Target, nitrite reductase from Fusobacterium (the sequence may be only one domain of it): MQNIIRRPIGKEVTLKAGNYICGEDFKSGVYDIQRIKNSGFVSFDNSGESFGSKDNELKEIKNCLFKNNDYLGISGGLVIKLVPSQNNYIK
Starting binder, a 68-residue minibinder: SIDFESMDDDELKDELYELLKSPEAKKMSRATKIFVNNLADAFESASREKRIEILRIILGILEAVEAQ

This is the structural model for those sequences.
């Protein structure tokens, strides 16, 4: 277990298409990224994934770490939810 | 070169996602990622002609990244 102790991260947040910066638009932490509806692309600083209902599209990515200043891009009609994961850091 | 004009709507969307997943796309600067994400967002509601234009723009950006 890391020595870093943080206050619990806020409640889940729902995001639609847009460009988001961790630490400005949502708090840092470890999240599960879940598709709520529709399809689109989710971009990170060094990767990206298509979300949707097709077999080659994702419905969820578990345990995604976002640090302050990390980028999150969402395109299309996709709506996602960031759900604090069970392995989230505490203070 | 890629013949976007022979593709149907589903193929154009698949091509968009393939471009966005490419190794070159992972190398884009933050500012370029934002610009490309805005184009990808516009793709959803764009006409077919505009969708093809967006794909050509993104492909050109990726080719410029590769040349670095």
């Amino acid at each position: 277990m890391q020595n870093i102790i943080r206050r619990p991260i806020g409640k889940e947040v729902t995001l639609k298409a847009g460009n988001y910066i961790c630490g400005e638009d949502f708090k840092s932490g470890v999240y599960d990224i879940q598709r709520i509806k529709n399809s689109g692309f989710v971009s990170f600083d060094n990767s990206g994934e298509s979300f949707g209902s097709k077999d080659n599209e994702l419905k969820e990515i578990k345990n995604c770490l976002f640090k302050n200043n990390d980028y999150l891009g969402i395109s299309g009609g996709l709506v996602i939810k960031l759900v604090p994961s069970q392995n989230n850091y505490i203070k | 070169s890629i013949d976007f004009e022979s593709m149907d709507d589903d193929e154009l969307k698949d091509e968009l996602y393939e471009l966005l997943k490419s190794p070159e796309a992972k190398k884009m600067s933050r500012a370029t990622k934002i610009f490309v994400n805005n184009l990808a967002d516009a793709f959803e509601s764009a006409s077919r002609e505009k969708r093809i234009e967006i794909l050509r723009i993104i492909l050109g950006i990726l080719e410029a990244v590769e040349a670095q």

Every structure and every binding outcome described here was computed; nothing was measured, and whether any of these designs really binds is unknown.

The site on the target was a run of strands with loops at its edges. Two aromatic residues, F41 and Y71, offered flat nonpolar surface. Around them lay charged residues (D45, K54 and E57), polar N19 and N69, and a glycine-rich rim that included G18, G73 and G76.

The binder met this surface mainly with helices 1 and 3. On helix 1, Y17 packed against G40, F41 and S50, L20 sat on F41, K21 touched F41 and hydrogen-bonded to S50, and K13 hydrogen-bonded to S39. On helix 3, R30 formed a salt bridge with D45, K33 and I34 lay along Y71, N37 and N38 hydrogen-bonded to N19, and D41 and E44 reached the rim at G76. K26, on helix 2, packed against N46. This design was the first template.

The first variant was L20I/K26S. In the template, L20 packed against the target's F41 and K26 against its N46. According to the prediction, the variant bound the target far worse than the template, which stayed as it was. I20 still covered F41, but S26 lost its hold on N46. K21 also lost its hydrogen bond to S50, and K33 its packing on D45 and Y71. The damage probably came from this wider loosening, though the contacts don't show which mutation caused it.

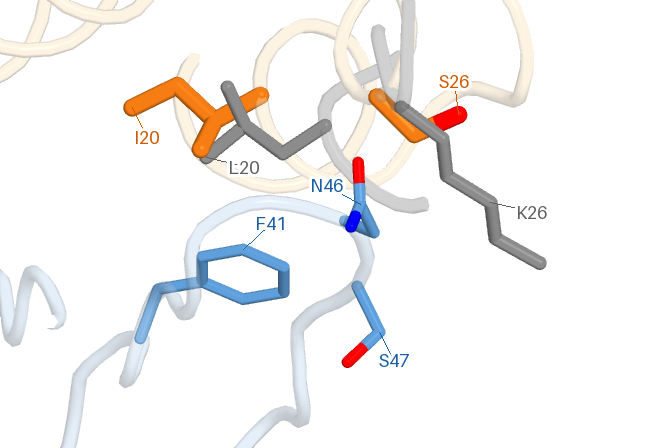
Close-up of L20I and K26S, with the old side chains in gray, the new ones in orange and target residues F41, N46 and S47 in blue. Only one of the repeated predictions is pictured each time, with dashes for its possible hydrogen bonds; the description keeps to bonds found in a majority of the models.

Next came K13R/K33L. K13 had hydrogen-bonded to the target's S39. K33 had hydrogen-bonded to the backbone of D45 and packed against D45 and Y71. The predicted outcome, with the template as the point of comparison, was a gain, and both mutations were carried forward. L33 kept the packing on D45 and Y71 but gave up the hydrogen bond. R13 ended up near K54, which carries the same charge, while the binder's D14 gained a salt bridge to K54. The contacts don't settle which mutation helped.

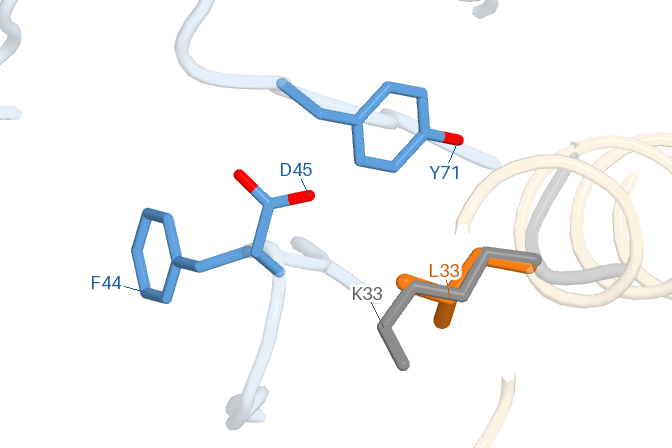
Close-up of K33L beside target residues F44, D45 and Y71.

R30L/V65I followed. R30 formed a salt bridge with the target's D45, hydrogen-bonded to the backbone of N69 and packed against Y71; V65, on helix 4, had no lasting contact with the target. What happened to predicted binding was that it went down, by a wide margin, and the template was kept. L30 packed against I21 and Y71 but could make neither polar contact, and I65 stayed clear of the target. The likely reason is the lost positive charge beside D45.

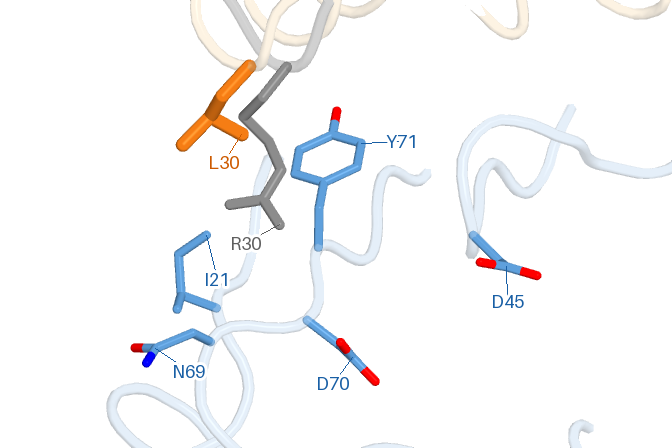
Close-up of R30L with target residues I21, D45, N69, D70 and Y71.

The next variant carried four mutations, D14N/L20Y/A40V/D41E. In the template, D14 held its salt bridge to the target's K54, L20 packed against F41, A40 made only slight contact with S75 and G76, and D41 packed against S75 and hydrogen-bonded to the backbone of G76. Against the template, this variant likely lost on binding, and heavily, so none of it was kept. The model gave no placement of the variant that could be trusted, so there are no new contacts to read and no way to share out the blame.

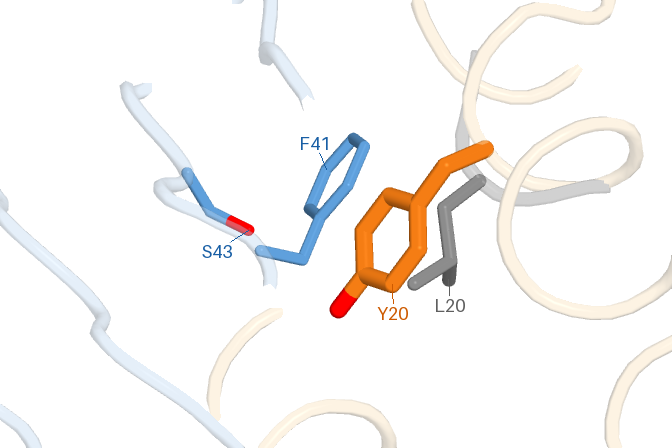
Close-up of L20Y, with the variant laid onto the earlier design's pose, near target residues F41 and S43.

R30K/D41S returned to two positions already tried. R30 still had its salt bridge to the target's D45, its hydrogen bond to the backbone of N69 and its packing on Y71, and D41 still contacted S75 and the backbone of G76. According to the prediction, the variant bound worse than the template, and it was set aside. K30 kept the contacts with N69 and Y71 but not the salt bridge; S41 kept the hydrogen bond to G76 but not the packing on S75. The missing salt bridge is a plausible reason, though D41S may have contributed.

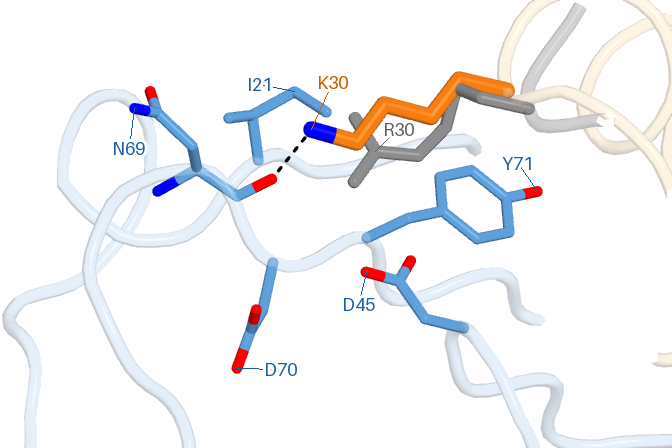
Close-up of R30K with target residues I21, D45, N69, D70 and Y71.

L33R/D41I came next. L33 packed against the target's D45 and Y71, and D41 held S75 and the backbone of G76. The predicted outcome, measured against the template, was a gain, and both mutations entered the new template. R33 kept the packing and added hydrogen bonds to the backbone of F44 and D45. I41 gave up the hydrogen bond to G76 and packed against A17, G18 and S75 instead. Long, polar R33 and nonpolar I41 each added contacts, which probably explains the gain, but the two were not separated.

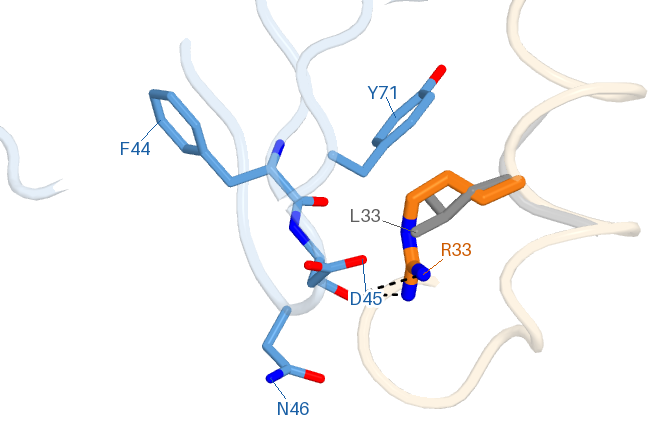
Close-up of L33R with target residues F44, D45, N46 and Y71.

R33S/I41P then changed the same two positions. R33 was hydrogen-bonded to the backbone of the target's F44 and D45 and packed against D45 and Y71; I41 was packed against A17, G18 and S75. What happened to predicted binding was that it dropped far below the template, which stood. No trustworthy placement came out of the model, so the new contacts are unknown. One likely factor is size, since serine is much too short to reach as R33 did.

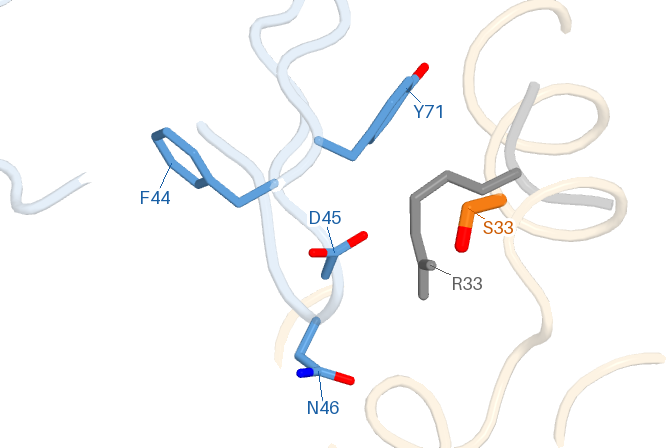
Close-up of R33S near target residues F44, D45, N46 and Y71.

Y17F/K27R/F43H/R51K changed one interface residue and three outside it. Y17 packed against the target's G40, F41 and S50, while K27, F43 and R51 had no lasting contact with the target. Against the template, this variant likely won on binding, and all four mutations were carried forward. F17 packed against the same three residues, and the other three new side chains still made no contact. Losing the polar hydroxyl may suit the nonpolar surface of F41, but the contacts barely changed and don't explain the gain.

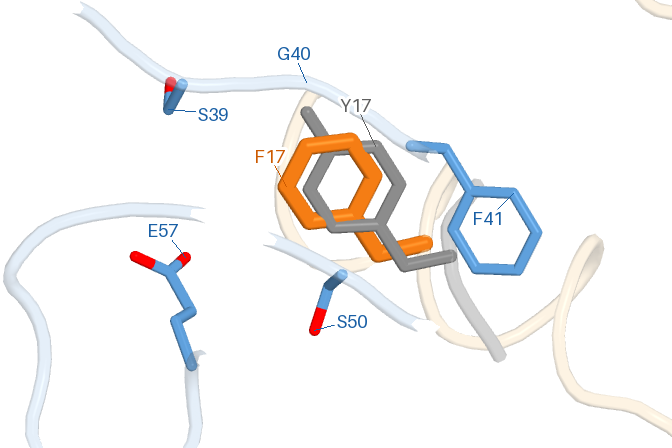
Close-up of Y17F with target residues S39, G40, F41, S50 and E57.

D14V/N38D was next. D14 had a salt bridge to the target's K54 but also lay near E57, which shares its negative charge; N38 hydrogen-bonded to N19. According to the prediction, the variant bound worse than the template, and neither mutation was kept. D38 still hydrogen-bonded to N19, and R13 gained a hydrogen bond to the backbone of S39. V14 touched nothing, however, and D10 lost its own salt bridge to K54. The likely reason is that K54 was left without an acidic partner.

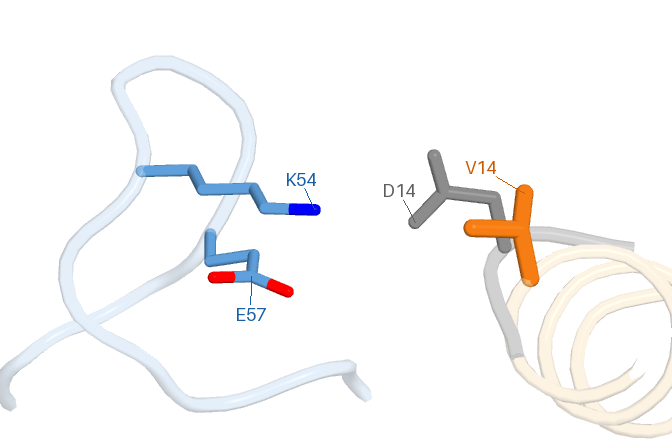
Close-up of D14V with target residues K54 and E57.

K21R/R30L/N38D/K50E combined three interface mutations with one on helix 4. K21 packed against the target's F41. R30 formed its salt bridge with D45, hydrogen-bonded to N69 through both side chain and backbone, and packed against Y71. N38 hydrogen-bonded to N19, and K50 had no lasting contact. The predicted outcome, relative to the template, was a large loss, so the template held. R21 gained a hydrogen bond to S50, and D38 kept the one to N19, but L30 retained only the packing on Y71. As with the earlier R30L variant, the absence of a charge facing D45 probably mattered.

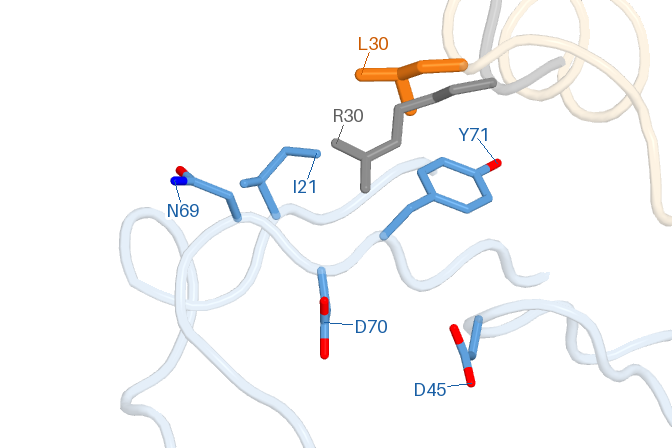
Close-up of R30L with target residues I21, D45, N69, D70 and Y71.

F17Y/I41A took position 17 back to tyrosine and shortened position 41. F17 packed against the target's G40, F41 and S50, and I41 against A17, G18 and S75. What happened to predicted binding was that it went down sharply, and neither mutation was kept. Y17 held the same packing and even gained a hydrogen bond to the backbone of G40, while A41 reached only S75. D10 also lost its salt bridge to K54. Alanine's smaller surface is a likely contributor, but the share due to F17Y can't be separated out.

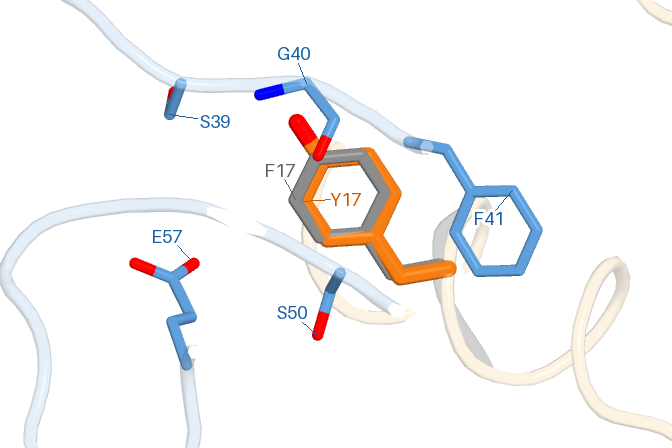
Close-up of F17Y with target residues S39, G40, F41, S50 and E57.

F17Y/K21T/R33H/E44Q tried tyrosine at position 17 again, in other company. F17 touched the target's G40, F41 and S50, K21 touched F41, and E44 touched G76; R33 had its hydrogen bonds to the backbone of F44 and D45 and its packing on D45 and Y71. Against the template, the variant likely lost on binding by a wide margin, and the template was retained. Y17, T21 and Q44 kept their packing partners. H33 kept only the hydrogen bond to D45 and the packing on Y71, and D10 again lost K54. Histidine's shorter reach may be part of the reason.

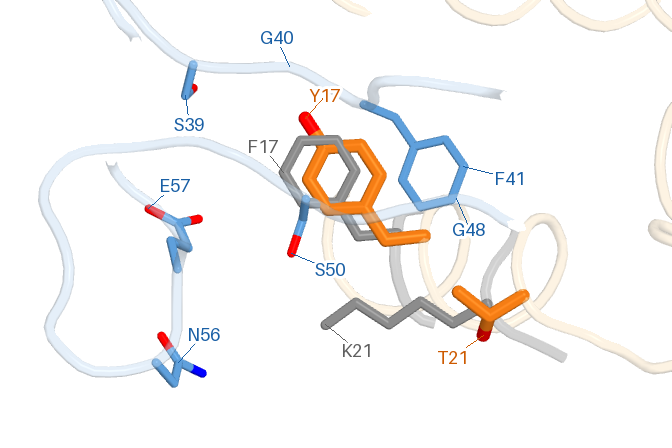
Close-up of F17Y and K21T with target residues S39, G40, F41, G48, S50, N56 and E57.

F17R/R30Q altered both main helices. F17 packed against the target's G40, F41 and S50; R30 had its salt bridge to D45, its hydrogen bonds to N69 and its packing on Y71. According to the prediction, the variant bound far worse than the template, and it was dropped. R17 made a salt bridge with E57 and a hydrogen bond to S39, and still packed against G40 and F41. Q30 kept the backbone of N69 and Y71 but not D45, and D10 and D14 both lost K54. Arginine's new polar contacts evidently did not make up for these losses in the model.

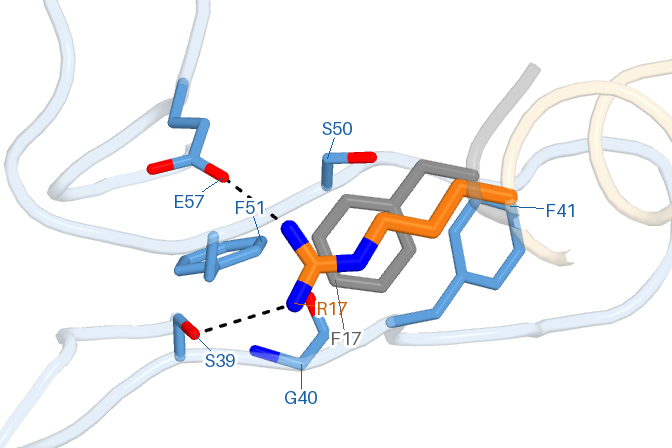
Close-up of F17R with target residues S39, G40, F41, S50, F51 and E57.

R30L/N38D repeated two earlier mutations without K21R and K50E. R30 held the target's D45, N69 and Y71, and N38 hydrogen-bonded to N19. The predicted outcome, with the template as reference, was a large loss, and nothing was carried forward. D38 kept the hydrogen bond to N19; L30 kept only the packing on Y71, and R33 lost its packing on D45. Since position 38 held its contact, the loss more likely traces to the uncharged side chain at position 30.

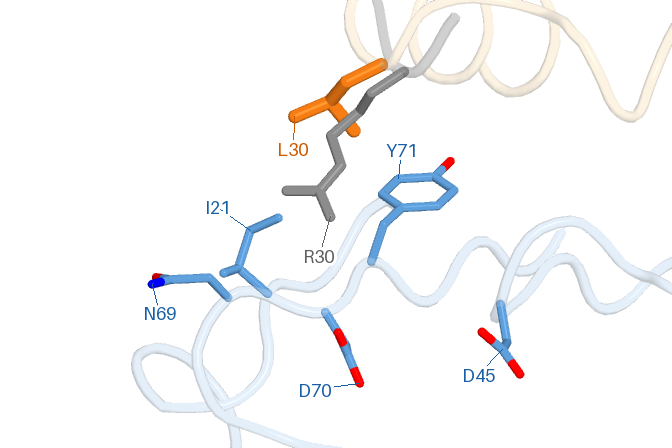
Close-up of R30L with target residues I21, D45, N69, D70 and Y71.

N37W/E44H came next. N37 hydrogen-bonded to the backbone of the target's G18 and I74 and to N19, and packed against G73; E44 packed against G76. What happened to predicted binding was that it fell far below the template, which was kept. The model again gave no reliable placement. Tryptophan is far larger than asparagine and was probably too bulky for this spot, though E44H can't be ruled out as a contributor.

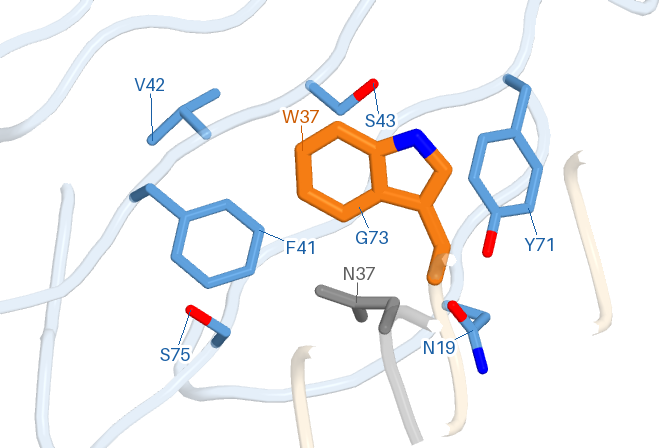
Close-up of N37W near target residues N19, F41, V42, S43, Y71, G73 and S75.

K26S/R33K brought serine back to position 26. K26 packed against the target's N46, and R33 hydrogen-bonded to the backbone of F44 and D45 while packing against D45 and Y71. Against the template, the variant likely tied on binding, and the template was left unchanged. S26 made only slight contact with D45, N46 and S47. K33 lost the hydrogen bond to F44 but kept its other contacts, probably because lysine is also long and positively charged. The tie also suggests that K26S was not the main problem when it was paired with L20I.

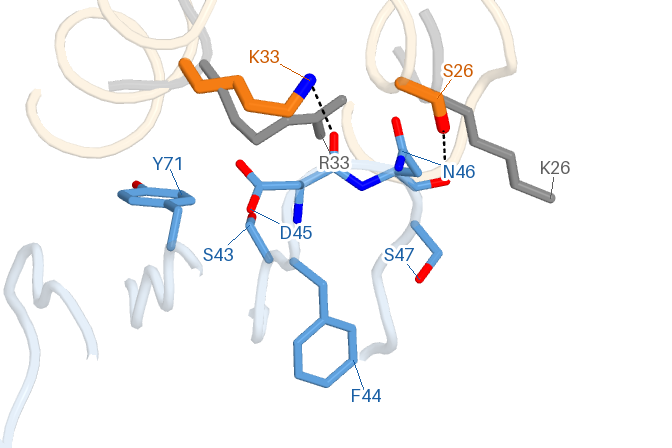
Close-up of K26S and R33K with target residues S43, F44, D45, N46, S47 and Y71.

R13K/D14N changed two neighbors on helix 1. R13 lay near the target's like-charged K54; D14 had a salt bridge to K54 and lay near like-charged E57. According to the prediction, the variant bound no differently from the template, which stayed in place. K13 hydrogen-bonded to S39 and packed against it, while N14 only grazed N56. D10 still had its salt bridge to K54, which may be why losing the one at D14 cost so little.

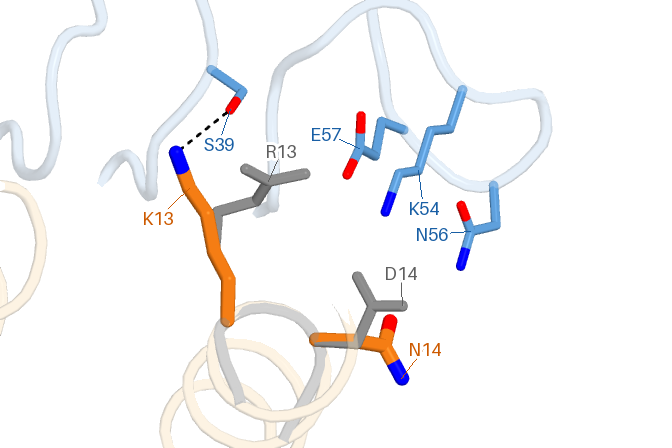
Close-up of R13K and D14N with target residues S39, K54, N56 and E57.

D10N/D14E/K26Q/I34E spread four mutations over three helices. D10 and D14 both had salt bridges to the target's K54, K26 packed against N46, and I34 packed against N19 and Y71. The predicted outcome, compared with the template, was a loss, and none of the four was kept. N10 lost its contact, E14 kept the salt bridge, and Q26 packed against N46 and S47. E34 still touched N19 and Y71, but a charged group is a poorer match for Y71's aromatic face, which may be part of the reason.

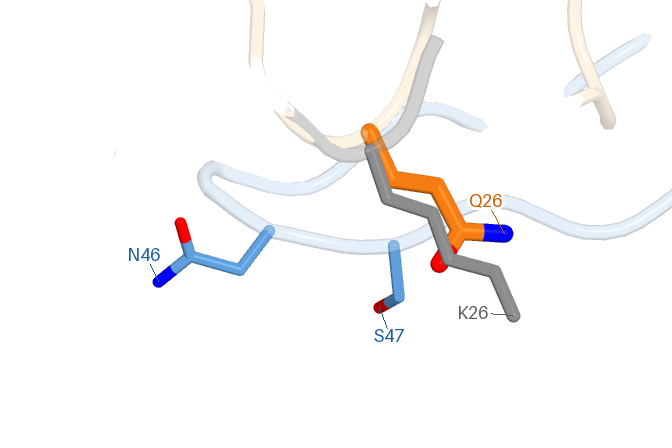
Close-up of K26Q with target residues N46 and S47.

R30P/N37T changed two residues on helix 3. R30 held the target's D45, N69 and Y71; N37 hydrogen-bonded to N19 and to the backbone of G18 and I74, and packed against G73. What happened to predicted binding was that it went down by a wide margin, and the template stood. P30 made no lasting contact, and T37 had only a hydrogen bond to Y71. D10 also lost K54, and R33 its packing on D45. Proline has no charge to offer D45, a likely reason, but N37T gave up several contacts of its own.

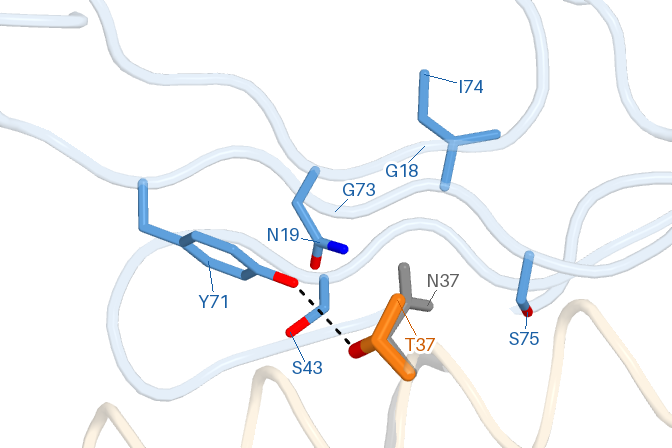
Close-up of N37T with target residues G18, N19, S43, Y71, G73, I74 and S75.

The overall best design was therefore the variant that introduced Y17F/K27R/F43H/R51K. Relative to the start it carries K13R, Y17F, K27R, K33R, D41I, F43H and R51K, and it was predicted to bind far better than the starting design.

Best design: SIDFESMDDDELRDELFELLKSPEAKRMSRATRIFVNNLAIAHESASREKKIEILRIILGILEAVEAQ

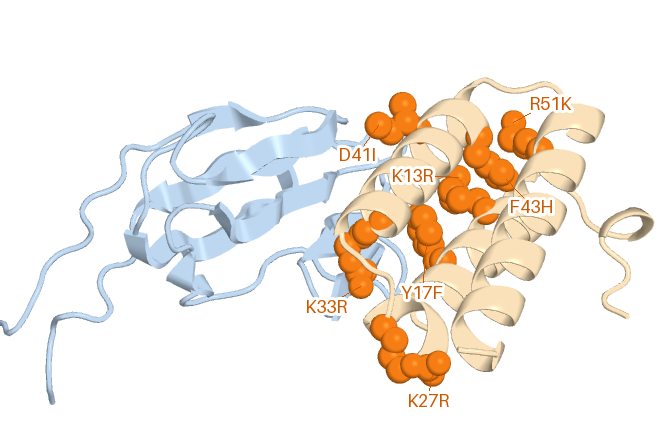
The whole final complex, with the target in pale blue, the binder in pale orange and the side chains that differ from the start shown as orange spheres.

The predictions favor a binder that holds this target mainly through helix 3, with helix 1 covering F41. Position 30 has the most consistent record. It wants arginine, which reaches D45, N69 and Y71 together. Leucine, glutamine and proline there all went with large predicted losses and lysine with a smaller one, though always beside other mutations.

Position 33 favors a long side chain. Arginine and lysine looked interchangeable, leucine was part of one gain, and the shorter serine and histidine appeared only in heavily losing combinations. Position 41 favors a mid-sized nonpolar residue: isoleucine came in with a gain, while alanine, proline, serine and glutamate all sat in losing variants. Position 37 is best left as asparagine, since both the larger tryptophan and the smaller threonine went with large predicted losses.

On helix 1, phenylalanine is the favored choice at position 17. Tyrosine and arginine kept much of the packing, and even added polar contacts, yet went with large predicted losses. Leucine should stay at position 20, where isoleucine and tyrosine fared badly in company. At least one acid, at position 10 or 14, should face K54. Positions 13 and 26 look more forgiving, so they are reasonable places to vary.

What to avoid, on this evidence, is removing the positive charge opposite D45, putting bulk against the glycine-rich rim at position 37, or trading nonpolar cover on F41 for extra hydrogen bonds. Most of these mutations were tested in groups, so single changes at positions 17, 30, 37 and 41 would teach the most next.